Mutational analysis of an antibody Fv designed against the enamine deaminase RidA

The starting design is an antibody Fv modeled against a largely helical surface of the enamine deaminase RidA from unclassified Deltaproteobacteria.

Target sequence: MAKKDVLKPAKVWNTQHLSFSQGIAVKGGSSLIFVAGQAAFDKDGKVVGKGDIALQTRVTFDNIKAVLGSGGASLEDVVRITVYLTDIRHMPAMQRVRAEYFSGNYPASTGVQVSCLAHEDLLVEIDAIAVI

Starting design: VH: QVQLQQSDAELVKPGASVKISCKASGYDFTYYPMHWVKQKPEQGLEWIGYIFPHLDKIKYNEKFKGKATLTADKSSSTAYMQLNSLTSEDSAVYFCKMWSLYYWGQGTTLTVSS VL: DIVMTQSQKFMSTSLGNRVSVTCKASQNIMGILAWFQQKPGQSPKTLIYSALLRHSGVPDRFTGSGSGTDFTLTINNVQSEDLAEYFCQQELLPPETFGGGTKLEIK

Structure prediction before any mutation:
């Protein structure tokens, strides 16, 4: 059984209020799940939420949940995400939505701006690593 | 397009309860948290809490726990706030607002009078 | 609770001037802040979200700036219709607190 521990170093800025952790230590566990970058695609591959960073982030996390579910995992098993934004000014809204989807013990996270994503209407893409 | 239509003003007696509604249109109601805000004359704005139907989450300002109860009806795209055990301190204008498109309802005036 | 302070409760200015409304958070809120305008007898209207981004339909003369704990709403070329009260709100942590408001008067 995987046990996830949030690392809370005294000399590093505390980010729990920003919906990510500085580090996650995993003890035990028998399976790694690598979630491909998810984005605001519906089941037919159509982009939803054009121009709406919060909706796109929600759909992205819903897609991550669906992929995890097919592997027997949930968002609570996620230890790491990487967030790709087309505009770094969207980071606050992404962080606020992330706080809605996780219930504490947040994953480690990197957030960066990129020039574009796979579709011109995508504002955000997120991949994930889970351990069960 | 996006509209938040709140129920009419209420005049009620101390000790009663009231249920204020906020009917949403022009967007997918369940995918956006509905927030509630209290405004008393000359006292600014107070955040009450939100309800987020898609994730089945409700958050309250601790100050309003026991006073306010937030519910939602997905089929009618309507959010509700019930206020209990009313006192004159509850007389205010109450707004719904939705995050993250930042639309506000027109406000519902509540007057608690003996 | 995160305390949001708008130190200037009242401001007066003349048409065409530039004014700055300030908002200070008691801790770093990472730009998760909105600015609202409320005209007398009306519901609030969103001007700025995520500290920097103008809401749809808001004139270019309204700009948001700042980060961390210190945020500013700047109104350039003040117009008569800008007579209103201006509030900030942090949206990072419940309770999602508001500043006390700044009333703008136009001479």
């Amino acid at each position: 059984m995987a046990k996830k521990d949030v690392l809370k170093p005294a000399k590093v800025w505390n980010t729990q209020h920003l919906s990510f952790s500085q580090g996650i230590a995993v003890k035990g566990g028998s399976s790694l799940i690598f979630v491909a970058g998810q984005a605001a695609f519906d089941k037919d591959g159509k982009v939803v939420g054009k121009g709406d960073i919060a909706l796109q982030t929600r759909v992205t996390f819903d897609n991550i949940k669906a992929v995890l579910g097919s592997g027997g995992a949930s968002l609570e098993d996620v230890v790491r995400i990487t967030v790709y934004l087309t505009d770094i000014r969207h980071m606050p809204a992404m962080q606020r939505v992330r706080a809605e989807y996780f219930s504490g013990n947040y994953p480690a996270s990197t957030g960066v701006q990129v020039s574009c994503l796979a579709h011109e209407d995508l504002l955000v893409e997120i991949d994930a690593i889970a351990v069960i | 397009q996006v509209q938040l239509q709140q129920s009419d003003a209420e005049l009620v007696k101390p000790g009663a309860s009231v249920k204020i509604s906020c009917k949403a249109s022009g967007y997918d109601f369940t995918y956006y948290p509905m927030h509630w805000v209290k405004q008393k004359p000359e006292q600014g704005l107070e955040w009450i809490g939100y309800i987020f139907p898609h994730l089945d989450k409700i958050k309250y300002n601790e100050k309003f726990k026991g006073k306010a109860t937030l519910t939602a009806d997905k089929s009618s795209s309507t959010a509700y706030m019930q206020l209990n055990s009313l006192t004159s301190e509850d007389s205010a204008v109450y707004f719904c607002k939705m995050w993250s498109l930042y639309y506000w309802g027109q406000g519902t005036t509540l007057t608690v009078s003996s | 609770d995160i305390v949001m302070t708008q130190s200037q409760k009242f401001m007066s200015t003349s048409l065409g001037n530039r004014v700055s409304v300030t908002c200070k958070a008691s801790q770093n809120i990472m730009g998760i802040l909105a600015w609202f305008q409320q005209k007398p007898g009306q519901s609030p209207k969103t001007l700025i979200y995520s500290a920097l981004l103008r809401h749809s339909g808001v004139p270019d003369r309204f700009t948001g700036s700042g980060s961390g704990t210190d945020f500013t709403l700047t109104i350039n070329n003040v117009q008569s219709e800008d007579l209103a009260e201006y509030f900030c709100q942090q949206e990072l942590l419940p309770p999602e607190t508001f500043g006390g408001g700044t009333k703008l008067e136009i001479k």

All structures and binding effects are computed, and none has been checked by experiment. Binder residues are marked HC (heavy chain) or LC (light chain), and unmarked residues are the target's. Numbering runs sequentially along each chain, following no antibody scheme.

The HC loops cover L55, R58, D62, E100 and Y101, with HC W99 reaching A93 and R96. The LC lies against R89 and P92, forms a salt bridge with R96, and extends to a target loop bearing W13, H17 and L18. Each variant is made from, and compared with, the best design so far, called the reference.

1. HC L55F enlarges a CDR-H2 leucine that rests against E100 and Y101. In brief, predicted binding is far worse, and the mutation is dropped. The variant cannot be placed reliably on the target, which suggests that a rigid aromatic ring fits this site poorly.

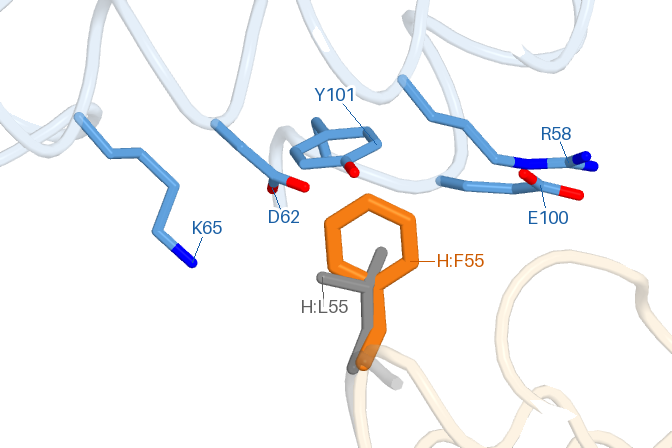
HC L55F is laid onto the starting pose beside target R58, D62, K65, E100 and Y101, with the old side chain gray, the new one orange and target residues blue. Throughout, dashed lines are the polar contacts of just the one model drawn; the description keeps to bonds found in a majority of the models.

2. HC F52H + LC L92I alters a phenylalanine lying against R58 and E100 and a CDR-L3 leucine touching H17 and L18. The computed verdict is greatly worsened binding, so the reference stands. No dependable pose emerges. Either the smaller, more polar ring or the beta-branched isoleucine could be responsible.

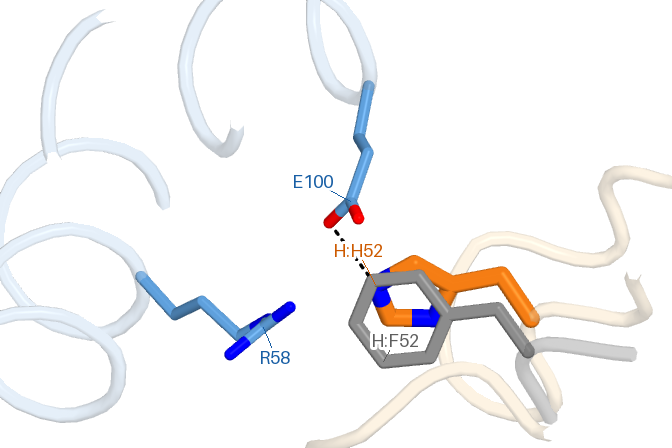
HC F52H is shown with target R58 and E100.

3. LC L92A trims the same leucine, in contact with H17 and L18, to a methyl group. The prediction is improved binding, and this variant becomes the reference. Alanine only grazes those residues, but LC N28 now meets W13 and makes a backbone hydrogen bond with H17, while HC Y31 gains R58. HC Y32 leaves L55, and LC E91 loses its backbone hydrogen bond to R96. Removing bulk may let CDR-L1 settle closer to the target loop.

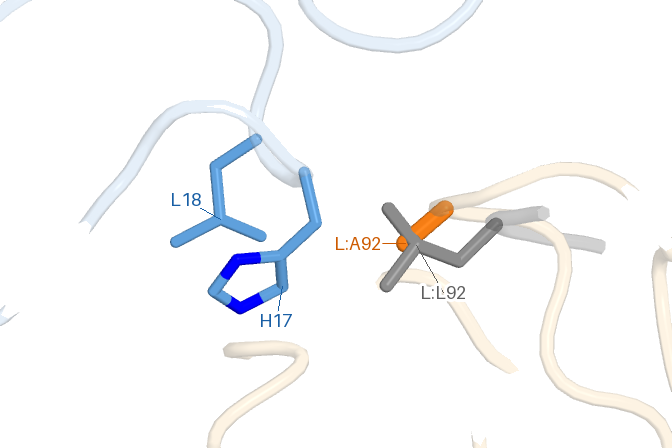
LC L92A is shown with target H17 and L18.

4. HC L55M + HC S100D changes the leucine beside E100 and Y101 and a CDR-H3 serine that just reaches A54 and R58. The model expects binding to rise, and both mutations are carried forward. The aspartate forms a salt bridge with R58, and the methionine retains Y101. HC Y32 takes up contact with R58 as HC W99 loses it, HC P33 gains E100, and HC F52 gains Y101. Charge pairing is a plausible cause, and flexible methionine may fit where phenylalanine does not, but neither mutation is tested alone.

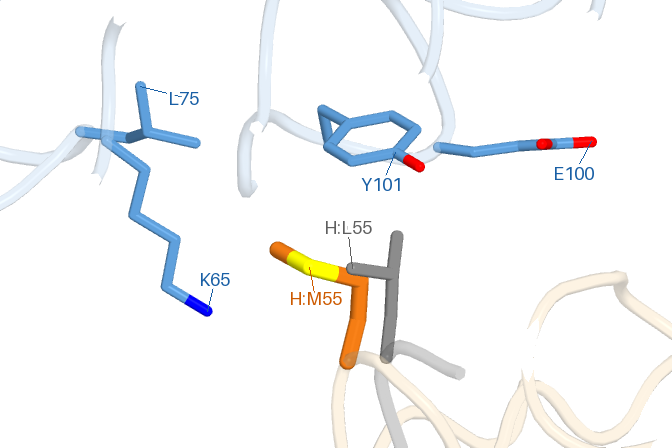
HC L55M is shown with target K65, L75, E100 and Y101.

5. HC Y50R + HC F52R + LC I32S replaces a tyrosine at the fringe of E100, the phenylalanine against E100 and Y101, and an isoleucine against P92 and Q95. The modeled effect on binding is a large reduction, and the reference is kept. The variant finds no convincing pose. Although E100 offers an opposite charge, two arginines near R58 may bring repulsion, and serine gives up nonpolar surface.

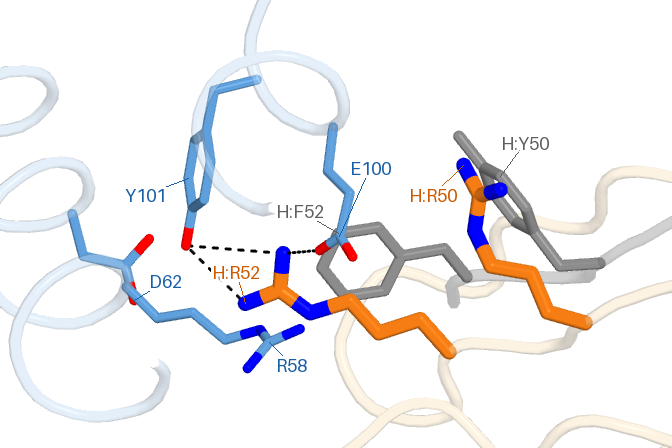
HC F52R and HC Y50R are shown with target R58, D62, E100 and Y101.

6. HC Y31V + HC L101T exchanges a CDR-H1 tyrosine that lies across L55, R58 and D62, hydrogen bonding to the last, and a leucine that skims D52. The pair is likely a major setback and is discarded. The complex is too uncertain to interpret, though valine can supply neither the reach nor the hydroxyl of tyrosine.

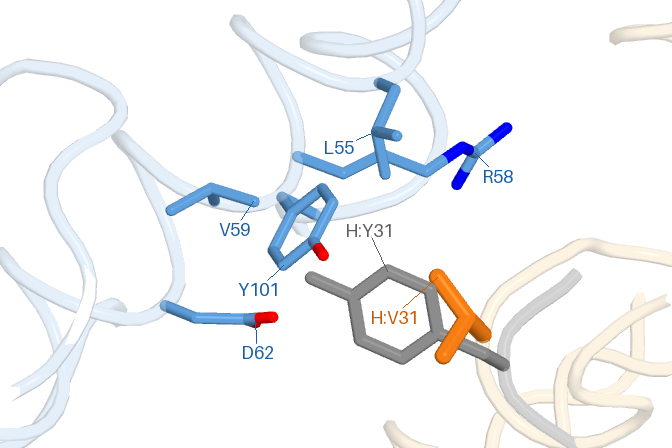
HC Y31V is shown with target L55, R58, V59, D62 and Y101.

7. HC P33Y + LC L53V substitutes a proline touching E100 and a CDR-L2 leucine touching R89. Put briefly, the prediction is much worse, and neither is retained. Without a trustworthy pose, the reason is conjectural: tyrosine may crowd the interface or reshape CDR-H1, and valine may fall short of R89.

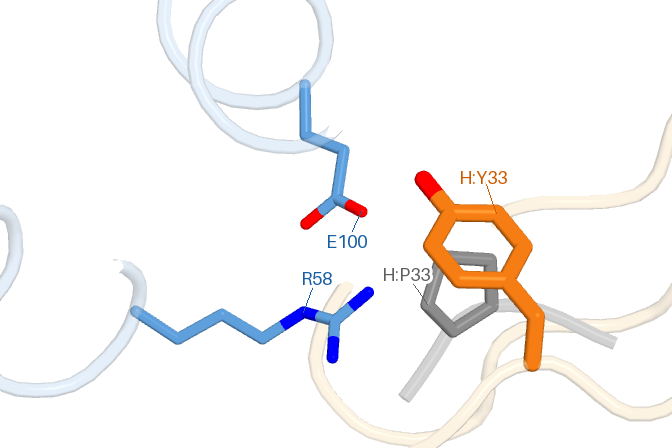
HC P33Y is shown with target R58 and E100.

8. HC Y31I + HC D100G + LC S50G changes the tyrosine bonded to D62, the aspartate paired with R58, and a serine against P92. The verdict is sharply weaker predicted binding, leaving the reference in place. No reliable arrangement is found. The side chains behind two polar interactions disappear together, and the glycines may also loosen their loops.

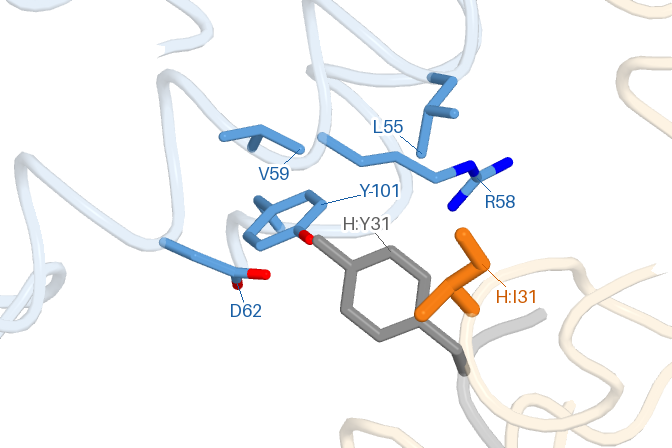
HC Y31I is shown with target L55, R58, V59, D62 and Y101.

9. LC Q27I + LC L93Q + LC E96H replaces a glutamine that scarcely reaches H17, a leucine resting on H17, and the glutamate paired with R96. The computed result is improved binding, and all three enter the reference. Both LC I27 and LC Q93 lie against H17, whereas LC H96 has no stable target partner and HC W99 loses V97. Better enclosure of H17 may explain the gain, though the contributions cannot be separated. The R96 salt bridge appears dispensable in this combination.

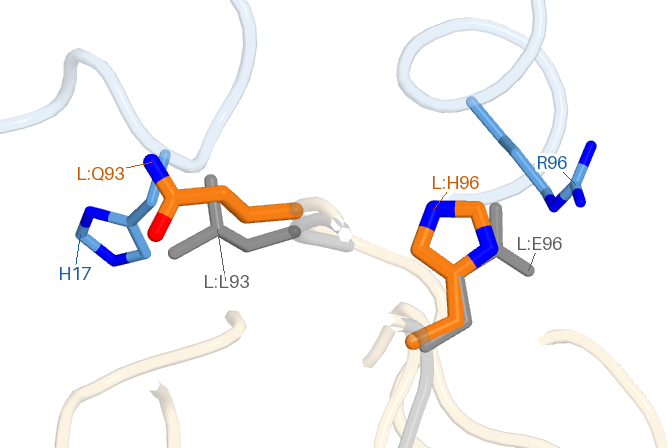
LC L93Q and LC E96H are shown with target H17 and R96.

10. LC S50H + LC H96Y enlarges the serine against P92 and the histidine that lacks a target partner. Binding is expected to fall steeply, and the reference is unchanged. LC H50 hydrogen bonds to the R89 backbone and touches P92 and A93, while LC Y96 only brushes R96. HC Y32 trades R58 for a hydrogen bond to D52, and LC E91 loses R96. These contacts do not readily explain so large a loss, although crowding by either ring is possible.

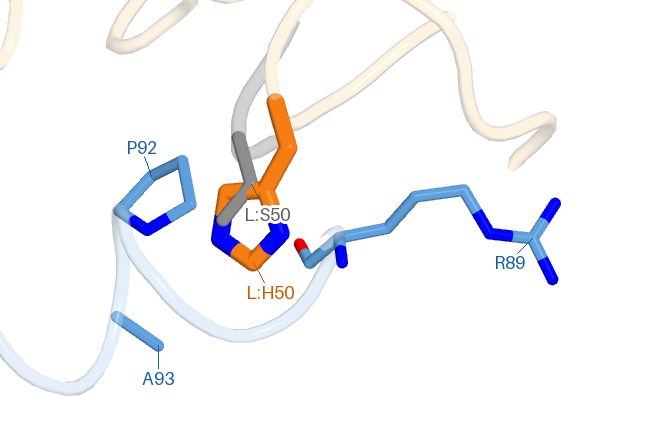
LC S50H is shown with target R89, P92 and A93.

11. HC Y50N + HC F52Y + LC S50A alters the tyrosine near E100, the phenylalanine against E100 and Y101, and the serine at P92. Judged against the reference, the predicted effect is about neutral, and the variant is not adopted. HC Y52 keeps E100 and hydrogen bonds to R58 and Y101, LC A50 keeps P92, and HC N50 makes no lasting contact. New hydrogen bonds join HC K57 to S103 and HC Y102 to R96, while HC P33 loses E100. The added bonds may only repay the cost of removing water from polar groups.

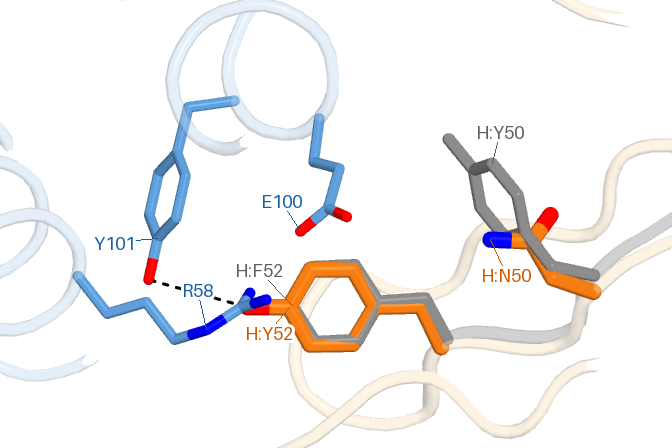
HC F52Y and HC Y50N are shown with target R58, E100 and Y101.

12. HC F52L + LC I32V + LC L53A shrinks side chains that contact, respectively, E100 and Y101, P92 and Q95, and R89. This is likely a severe setback, and the reference stays. HC L52 hardly reaches R58 and E100, LC V32 touches P92 and R96, and LC A53 loses its partner. HC D100 also comes near the like-charged E100. Thinner packing and repulsion probably outweigh a new hydrogen bond from HC Y102 to R96.

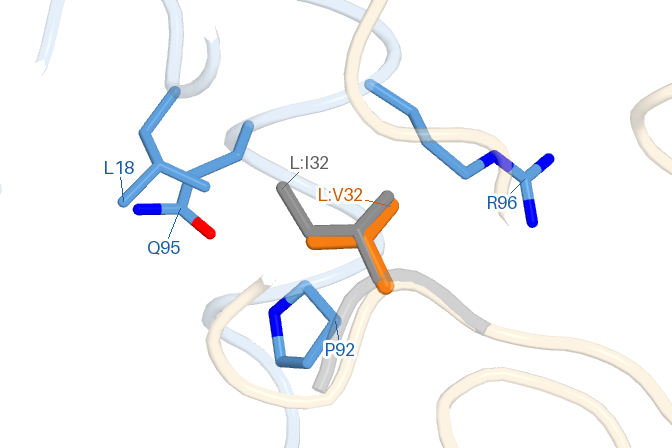
LC I32V is shown with target L18, P92, Q95 and R96.

13. LC I29M changes a CDR-L1 isoleucine in marginal contact with L18. In a word, the prediction is neutral, and isoleucine is kept. Methionine merely grazes H17 and L18, suggesting that this position contributes little directly.

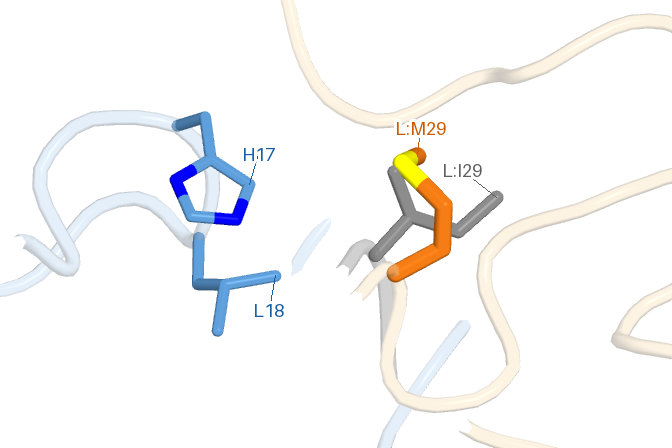
LC I29M is shown with target H17 and L18.

14. LC I27F + LC I29F puts rings in place of the isoleucine against H17 and the one near L18. The modeled verdict is worsened binding, and the pair is set aside. The phenylalanines make much the same contacts, but LC N28 loses W13, LC I32 loses Q95, and LC S50 loses P92. The extra bulk may displace the surrounding LC loops.

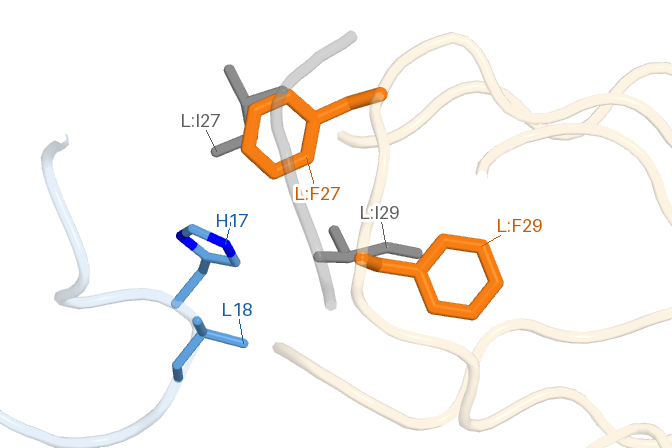
LC I27F and LC I29F are shown with target H17 and L18.

15. HC Y31R + LC I27Q replaces the tyrosine spanning L55, R58 and D62 and returns the isoleucine against H17 to glutamine. The prediction is reduced binding, so the reference is retained. Both new side chains touch their sites only lightly, and the tyrosine's hydrogen bond to D62 is gone, although HC D100 gains packing against R58. Looser contact at either site could account for the decline.

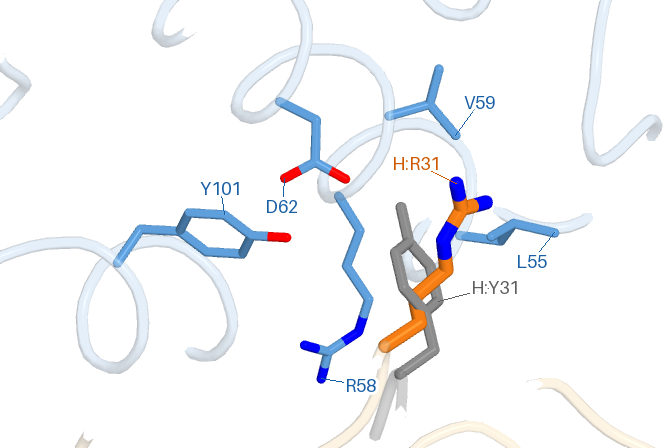
HC Y31R is shown with target L55, R58, V59, D62 and Y101.

The best design overall is variant 9, which carries HC L55M + HC S100D + LC Q27I + LC L92A + LC L93Q + LC E96H. It is predicted to bind far better than the starting design, with moderate confidence in the modeled interface.

Final design: VH: QVQLQQSDAELVKPGASVKISCKASGYDFTYYPMHWVKQKPEQGLEWIGYIFPHMDKIKYNEKFKGKATLTADKSSSTAYMQLNSLTSEDSAVYFCKMWDLYYWGQGTTLTVSS VL: DIVMTQSQKFMSTSLGNRVSVTCKASINIMGILAWFQQKPGQSPKTLIYSALLRHSGVPDRFTGSGSGTDFTLTINNVQSEDLAEYFCQQEAQPPHTFGGGTKLEIK

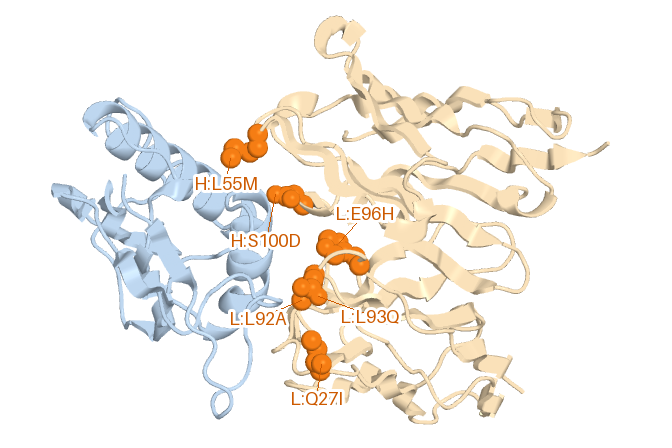
The final complex is shown with the target pale blue, the binder pale orange and side chains that differ from the start as orange spheres.

On the HC side, the predictions favor tyrosine at HC 31 against L55, R58 and D62, phenylalanine or tyrosine at HC 52 against E100, and the combination of methionine at HC 55 beside Y101 with aspartate at HC 100 opposite R58. HC H54, HC K57 and HC W99 also carry the interface, but no variant tests them. On the LC side, they favor alanine at LC 92, the only isolated gain, and isoleucine at LC 27 with glutamine at LC 93 around H17, accompanied by histidine at LC 96. The best models also keep a small side chain at LC 50 and full-sized aliphatic ones at LC 32 and LC 53, facing P92 and R89.

The predictions disfavor phenylalanine at HC 55 and, on the weaker evidence of combined mutations, loss of the six-membered rings at HC 31 and HC 52 or added rings at HC 33, LC 27, LC 29 and LC 50. Extra hydrogen bonds do not ensure a predicted gain on this surface, where well-matched side-chain size appears to matter more.